# Tuning a minibinder for a MEDS domain protein

The target is a MEDS domain-containing protein from Bacillaceae.

Target sequence: MDSLIVDLYHEYKKNNGGHICYLYNQEENYINNAVSFISAGIRNGDFIFLLENDRNLRLIQERLHKEFSTDQLSNLLVMNNYDFYYAQGNFHPHIVVSEFLKTLEPHLEKKTSISTWGLVEWREDKEIYEKLAEYEQIVDKSVNEKGILSVCVYPAGKTPGSFRKALHNCHNIVINDEEVMHLS

Starting binder: MEIKEILKKIKPEAYKSDEEGYWFLRAKYENYSVNLKILGPDEFSDEELVEILEKRIKNKKQLELAYEVALNYGEKRMEKVFEKLLKKLEKK

Backbone model:
Amino acid sequence: MDSLIVDLYHEYKKNNGGHICYLYNQEENYINNAVSFISAGIRNGDFIFLLENDRNLRLIQERLHKEFSTDQLSNLLVMNNYDFYYAQGNFHPHIVVSEFLKTLEPHLEKKTSISTWGLVEWREDKEIYEKLAEYEQIVDKSVNEKGILSVCVYPAGKTPGSFRKALHNCHNIVINDEEVMHLS
Amino acid sequence: MEIKEILKKIKPEAYKSDEEGYWFLRAKYENYSVNLKILGPDEFSDEELVEILEKRIKNKKQLELAYEVALNYGEKRMEKVFEKLLKKLEKK
Repeated sequence: MDSLIVDLYHEYKKNNGGHICYLYNQEENYINNAVSFISAGIRNGDFIFLLENDRNLRLIQERLHKEFSTDQLSNLLVMNNYDFYYAQGNFHPHIVVSEFLKTLEPHLEKKTSISTWGLVEWREDKEIYEKLAEYEQIVDKSVNEKGILSVCVYPAGKTPGSFRKALHNCHNIVINDEEVMHLS
Repeated sequence: MEIKEILKKIKPEAYKSDEEGYWFLRAKYENYSVNLKILGPDEFSDEELVEILEKRIKNKKQLELAYEVALNYGEKRMEKVFEKLLKKLEKK
């Protein structure tokens, strides 16, 4: 029995991409799901863009290096998430999406299958939830237009209810550790 | 004018959050800036942090600024980690 995230990986690859929001509750379940998604991508020959904090990167890469050779891992690009999202000092949605797409552009031109996994961690800056919603709306349009499969991850315990509604409105599907989430 | 004297004229930010488990350093001087959030520093050895930061810090001037901010803040482990990385880069 495959996990929900692996089932969704295969479903959205058949449908030429998609935009998944993952609201995680349990760190161990989260690491297992990240490894499962990335592993599915490696086995399919995807270019994979992974944005994570340093703690999670150590845990994820440790698991991947036990399963995959250096050659198999050559299409996995890893970056620190804070450095990526805050490269300009503050969070600027249009600039961040532009850098995201520039990173993927060579692989889009080669028609390589592309998967991304990004843990969104933010500062409680003024209007941050409006900026995050804007970011996700632009990503949603871009990944669906270009056939990219993207998982955008948020910690459920730090994600306020009104912002959760925005996440539901700009993703093809929202999941937690084990199941599909529905607006109530 | 040395970076230490320049830091007296700018307002760097640095702190250690024990509750949430991170270091934060931010400063800007002329065309150089540092903006770092380091999650889980207590989960890494000094050597591991040096390796992580070597990949994250883009140039020596940013690192020199980060080190001076750490000295100004006075957190000894931050100082030690950044100093080790500076010395590593000098040997290249």

Every structure and every effect on binding described here comes from computation, with nothing measured in the lab.

## 1. What does K11E + N35S + F44K do?

Computed binding drops sharply, and the binder can no longer be placed reliably. In the starting design, its F44 rests against target D54 and R58, while its N35 hydrogen-bonds to target Y82 and the backbone of G89. Binder K11 has no steady partner. Putting lysine beside an arginine is a plausible culprit, though the changes are not tested separately.

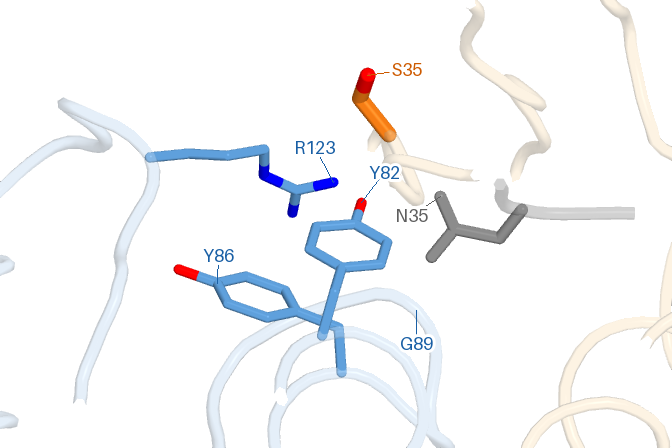
N35S overlaid on the earlier pose near target Y82 and G89, with the old side chain gray, the new one orange and target residues blue. Here and below, any dashes link polar atoms that lie close in one sampled model; the text follows the consensus of the predictions, so the two can differ.

## 2. How does E43H + F44R + E48K + R56E fare?

This design is expected to be a far weaker binder, with no dependable pose. The starting binder forms salt bridges from E43 to target R55, from E48 to target R58, and from R56 to target D54 and D83. The changes remove or reverse those binder charges and replace the F44 ring with a positive side chain, probably turning attraction into repulsion.

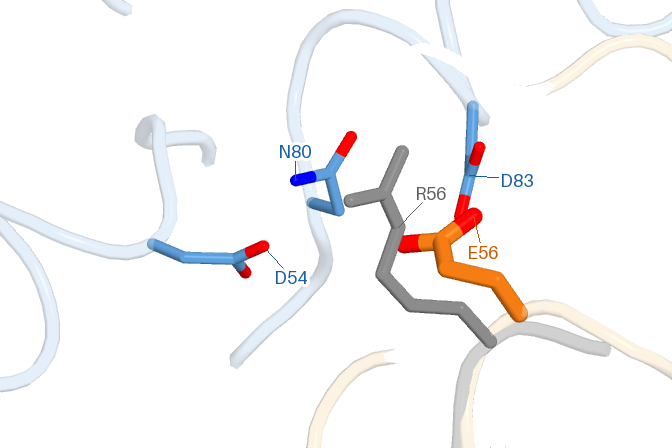
R56E overlaid on the earlier pose beside target D54, N80 and D83.

## 3. What happens with R26W + L36V + R56I?

The predicted effect is strongly negative, and the pose is uncertain. Replacing binder R26 removes a positive charge near target R123, while binder L36 only grazes the target to begin with. Any relief is probably outweighed at position 56, where isoleucine can neither pair with target D54 and D83 nor hydrogen-bond to N80.

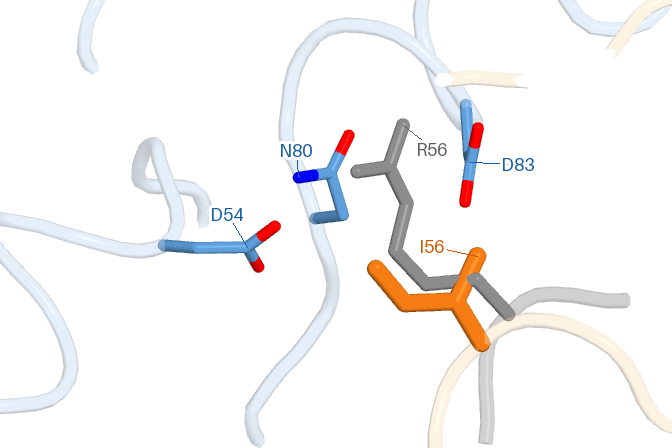
R56I superimposed on the earlier pose, with target D54, N80 and D83.

## 4. Where does E19G + N35S + K37W + E75D take the binder?

Computed binding goes down, so the starting design remains the current lead. Binder S35 keeps the hydrogen bond to target Y82 but gives up asparagine's packing there and its bond to G89. Binder W37 lies against target Y82, as lysine does, and also reaches R123. Positions 19 and 75 make no lasting contact, and nothing here singles out one cause.

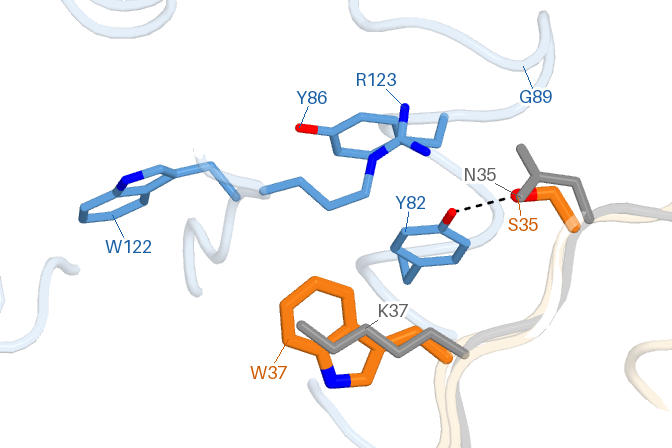
N35S + K37W among target Y82, G89 and R123.

## 5. What comes of K37Y + L39V + E48Y + I52K?

The combination is computed to be highly unfavorable and yields no trustworthy pose. In the current lead, K37, L39 and I52 sit against target Y82, N53 and D54, respectively. All are altered just as binder position 48 loses the charge that pairs with target R58, so the damage may be spread across the interface.

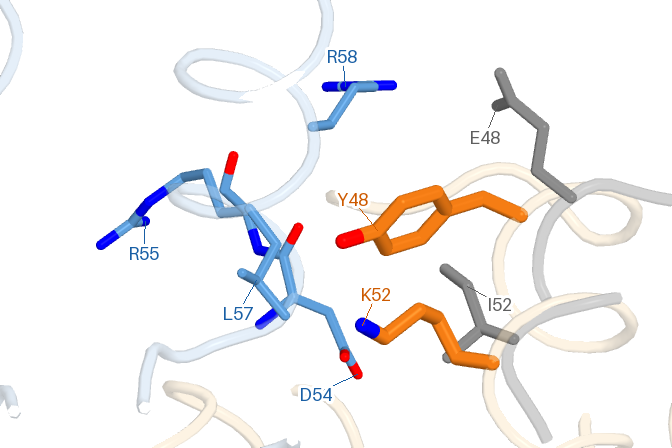
E48Y + I52K overlaid on the earlier pose near target D54 and R58.

## 6. What is the effect of R26E + N31G + L39D?

Computed binding goes up, and this design becomes the current lead. At binder position 26, a like-charge encounter with target R123 turns into a salt bridge, the likeliest source of the gain. Binder D39 keeps leucine's contact with target N53, although it brings a negative charge near E121. Binder position 31 has no steady contact, and F44 now also touches target R55.

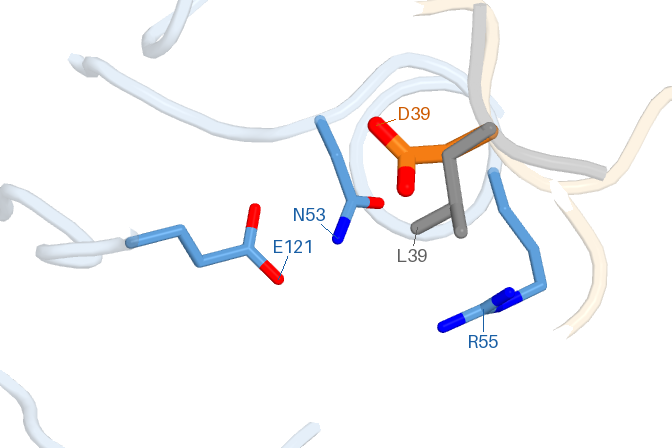
L39D beside target N53, R55 and E121.

## 7. How does F24I + K37W + G40N + F44Y compare?

It is expected to be a much weaker binder than the current lead. Binder I24 hardly reaches target R123, which phenylalanine lies against, though W37 now contacts it. Binder N40 loses glycine's faint touch on target R55, and Y44 holds R58 but lets go of D54 and R55. Hydrogen bonds to target Y82 and R58 also vanish, suggesting a broadly disturbed fit.

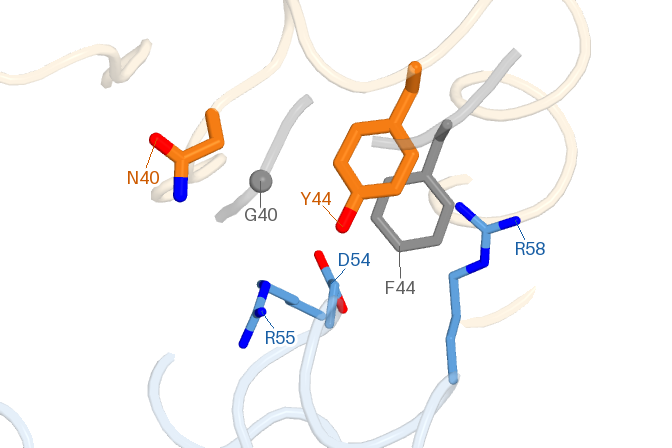
G40N + F44Y with target D54, R55 and R58.

## 8. What about D39F + G40A + F44Y?

Computed binding falls steeply. Binder position 39 trades target N53 for R55, A40 has no steady contact, and Y44 again packs only against R58. Binder E43 also loses its salt bridge to target R55 and its backbone hydrogen bond to R58. The loop may have little room for tyrosine's hydroxyl, or it may need glycine's flexibility.

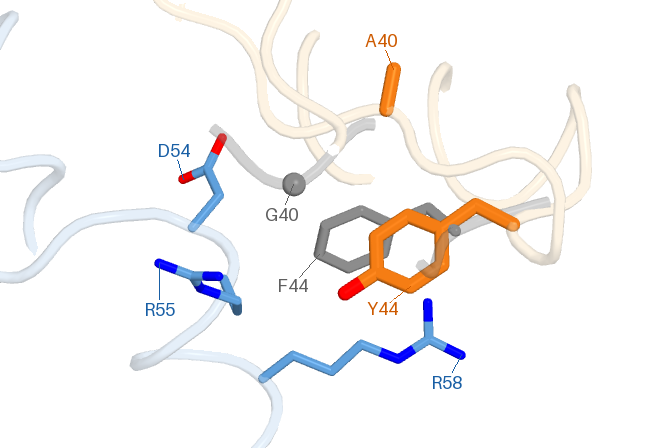
G40A + F44Y near target D54, R55 and R58.

## 9. How does E26D + G40E + F44Y play out?

The predicted effect is negative. Binder D26 keeps the charge but loses the salt bridge to target R123, presumably because aspartate is shorter. Position 40 still just brushes target R55, Y44 only skims D54, R55 and R58, and binder D39 and E43 lose contacts too. Every design with F44Y also replaces G40, so their effects cannot be separated.

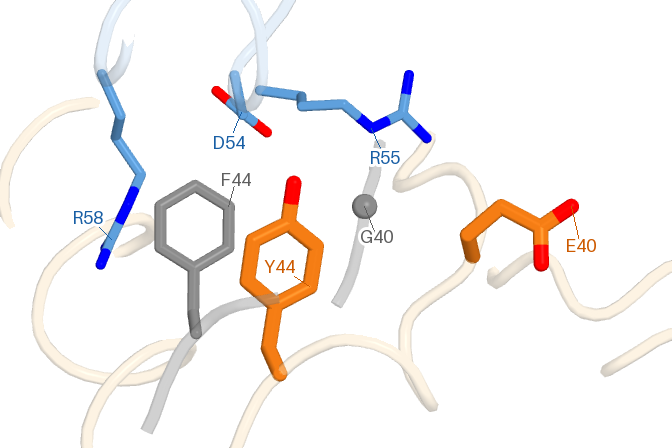
G40E + F44Y alongside target D54, R55 and R58.

## 10. What follows from D39N + G40Q + E43W + F44E?

These changes are computed to be very unfavorable, leaving no reliable pose. Tryptophan cannot reproduce binder E43's salt bridge to target R55, and glutamate lacks the flat face that F44 presents to target D54, R55 and R58. Any benefit of removing the charge near target E121 appears to be swamped.

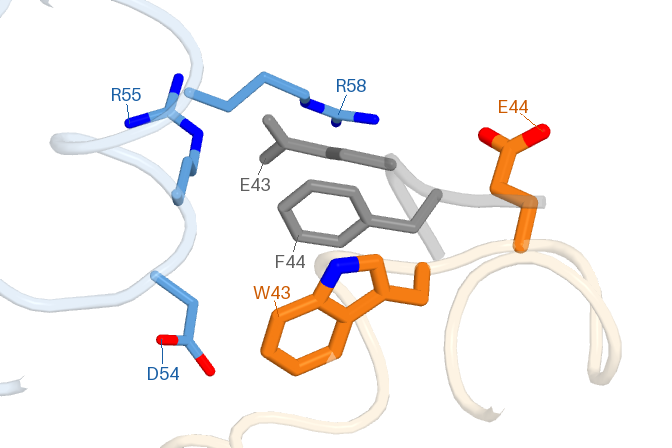
E43W + F44E with target D54, R55 and R58.

## 11. What does F24M + N35R + K37R + F44G bring?

Computed binding goes down a long way, and the binder's placement becomes uncertain. The changes strip away the rings that meet target R123 and the patch around R58. They also put bulky arginines at the positions facing target Y82, where crowding or repulsion from nearby R123 could add to the loss.

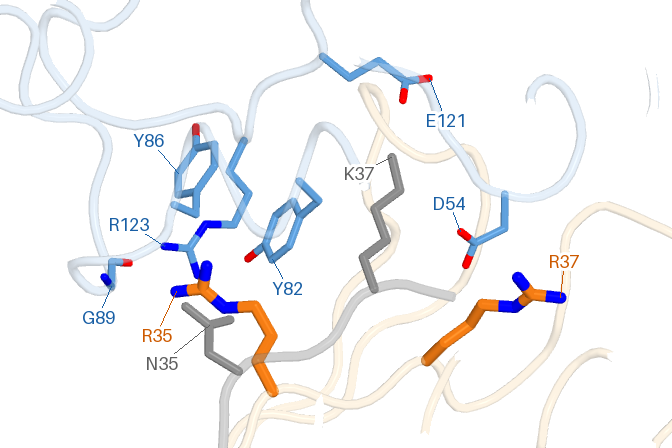
N35R + K37R overlaid on the earlier pose near target Y82, G89 and R123.

## 12. How does the binder respond to S17N + G21N + N59D + Q62K?

The predicted effect is positive, and all these changes join the current lead. None of the positions touches the target steadily, before or after. Binder E20 does gain a salt bridge with target K158, perhaps because changes nearby reposition its loop, but that explanation is indirect.

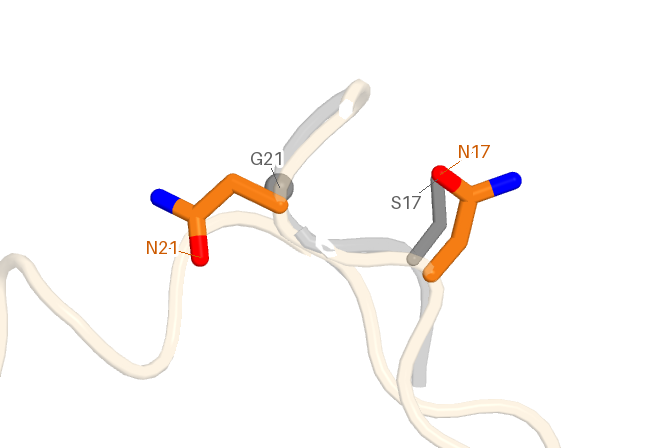
S17N + G21N, with no target residue near enough to be drawn.

## 13. What happens with N35S + I52Y + L89V?

This design is expected to be a stronger binder and takes over as the current lead. Binder Y52 keeps isoleucine's contact with target D54 and extends to R58, whose flat charged group suits an aromatic neighbor. Binder R56 picks up packing against target D83, while V89 has no steady contact.

As in design 4, binder S35 retains only the hydrogen bond to target Y82. Serine appears in both gains and losses, making I52Y the more plausible contributor, though it is not isolated.

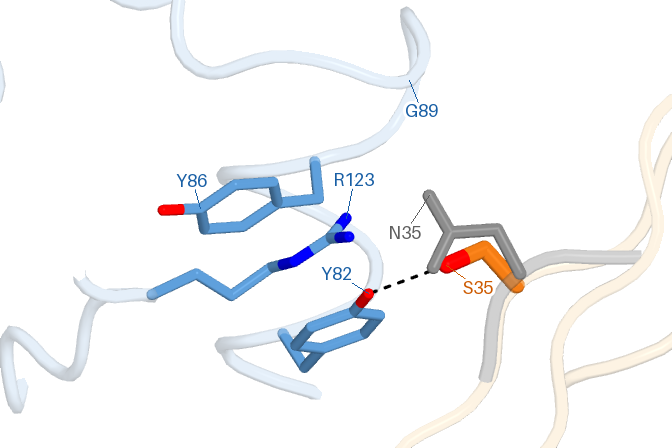
N35S near target Y82, Y86, G89 and R123.

## 14. What does L36Y + K37D + E43D + F44W do?

The predicted effect is large and negative, with no convincing pose. Aspartate at binder position 37 lacks the long chain that lysine lays against target Y82, and at 43 it may fall short of target R55. The larger side chains at 36 and 44 could also crowd the interface.

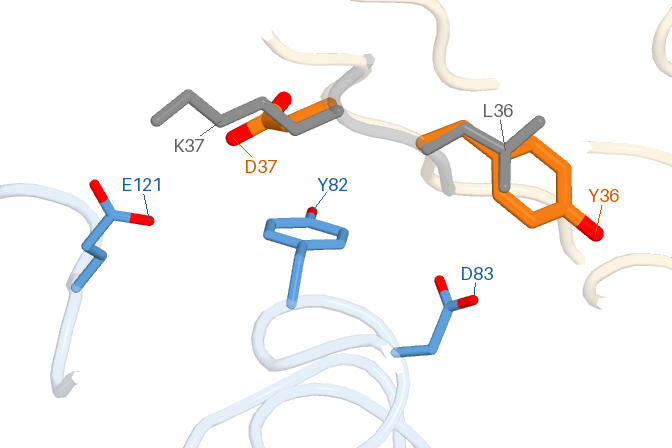
L36Y + K37D superimposed on the earlier pose beside target Y82, D83 and E121.

## 15. How does W23Y + E26H + K61E fare?

Computed binding goes down sharply, and the current lead stays. Binder H26 only grazes target G89 and R123, and the salt bridge to R123 is gone. Since binder positions 23 and 61 make no steady contact, losing that pairing is the simplest explanation, consistent with design 9.

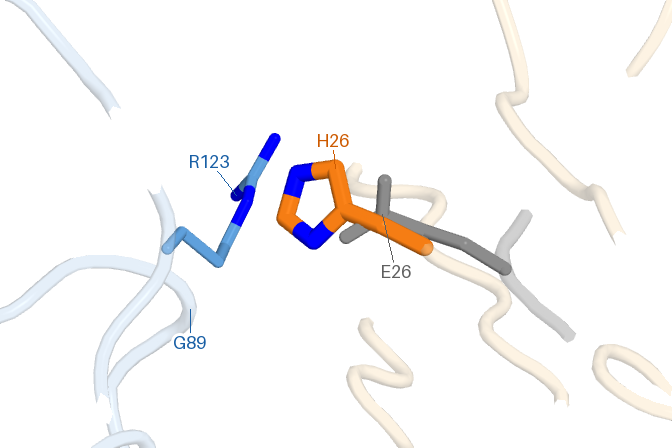
E26H beside target G89 and R123.

## What does this target want from a binder?

The best overall is design 13, which carries R26E + N31G + L39D, S17N + G21N + N59D + Q62K and N35S + I52Y + L89V. It is expected to be a far stronger binder than the start, and its interface is predicted with confidence.

Final binder: MEIKEILKKIKPEAYKNDEENYWFLEAKYEGYSVSLKIDGPDEFSDEELVEYLEKRIKDKKKLELAYEVALNYGEKRMEKVFEKLLKKVEKK

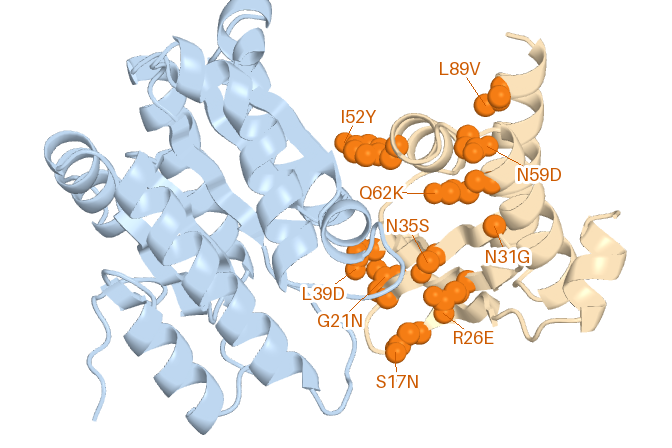
The final complex, with the target pale blue, the binder pale orange and side chains that differ from the start as orange spheres.

The predictions favor matching charge patch by patch. Binder glutamates at 20, 26, 43 and 48 meet target K158, R123, R55 and R58, respectively. Binder R56 answers the acidic target residues D54 and D83 and hydrogen-bonds to N80.

They also favor aromatic rings against the target's arginines: binder F24 on R123, F44 across D54, R55 and R58, and Y52 on D54 and R58. Target Y82 is served by a small hydrogen-bonding side chain at binder position 35 and by lysine's long chain at 37.

Because the changes come in groups, these preferences are inferences. Still, the predictions argue against removing or reversing the paired charges, shortening the glutamates at 26 and 43, or remodeling the loop from G40 to F44. Computed binding falls in every design that replaces binder K37, F44 or R56.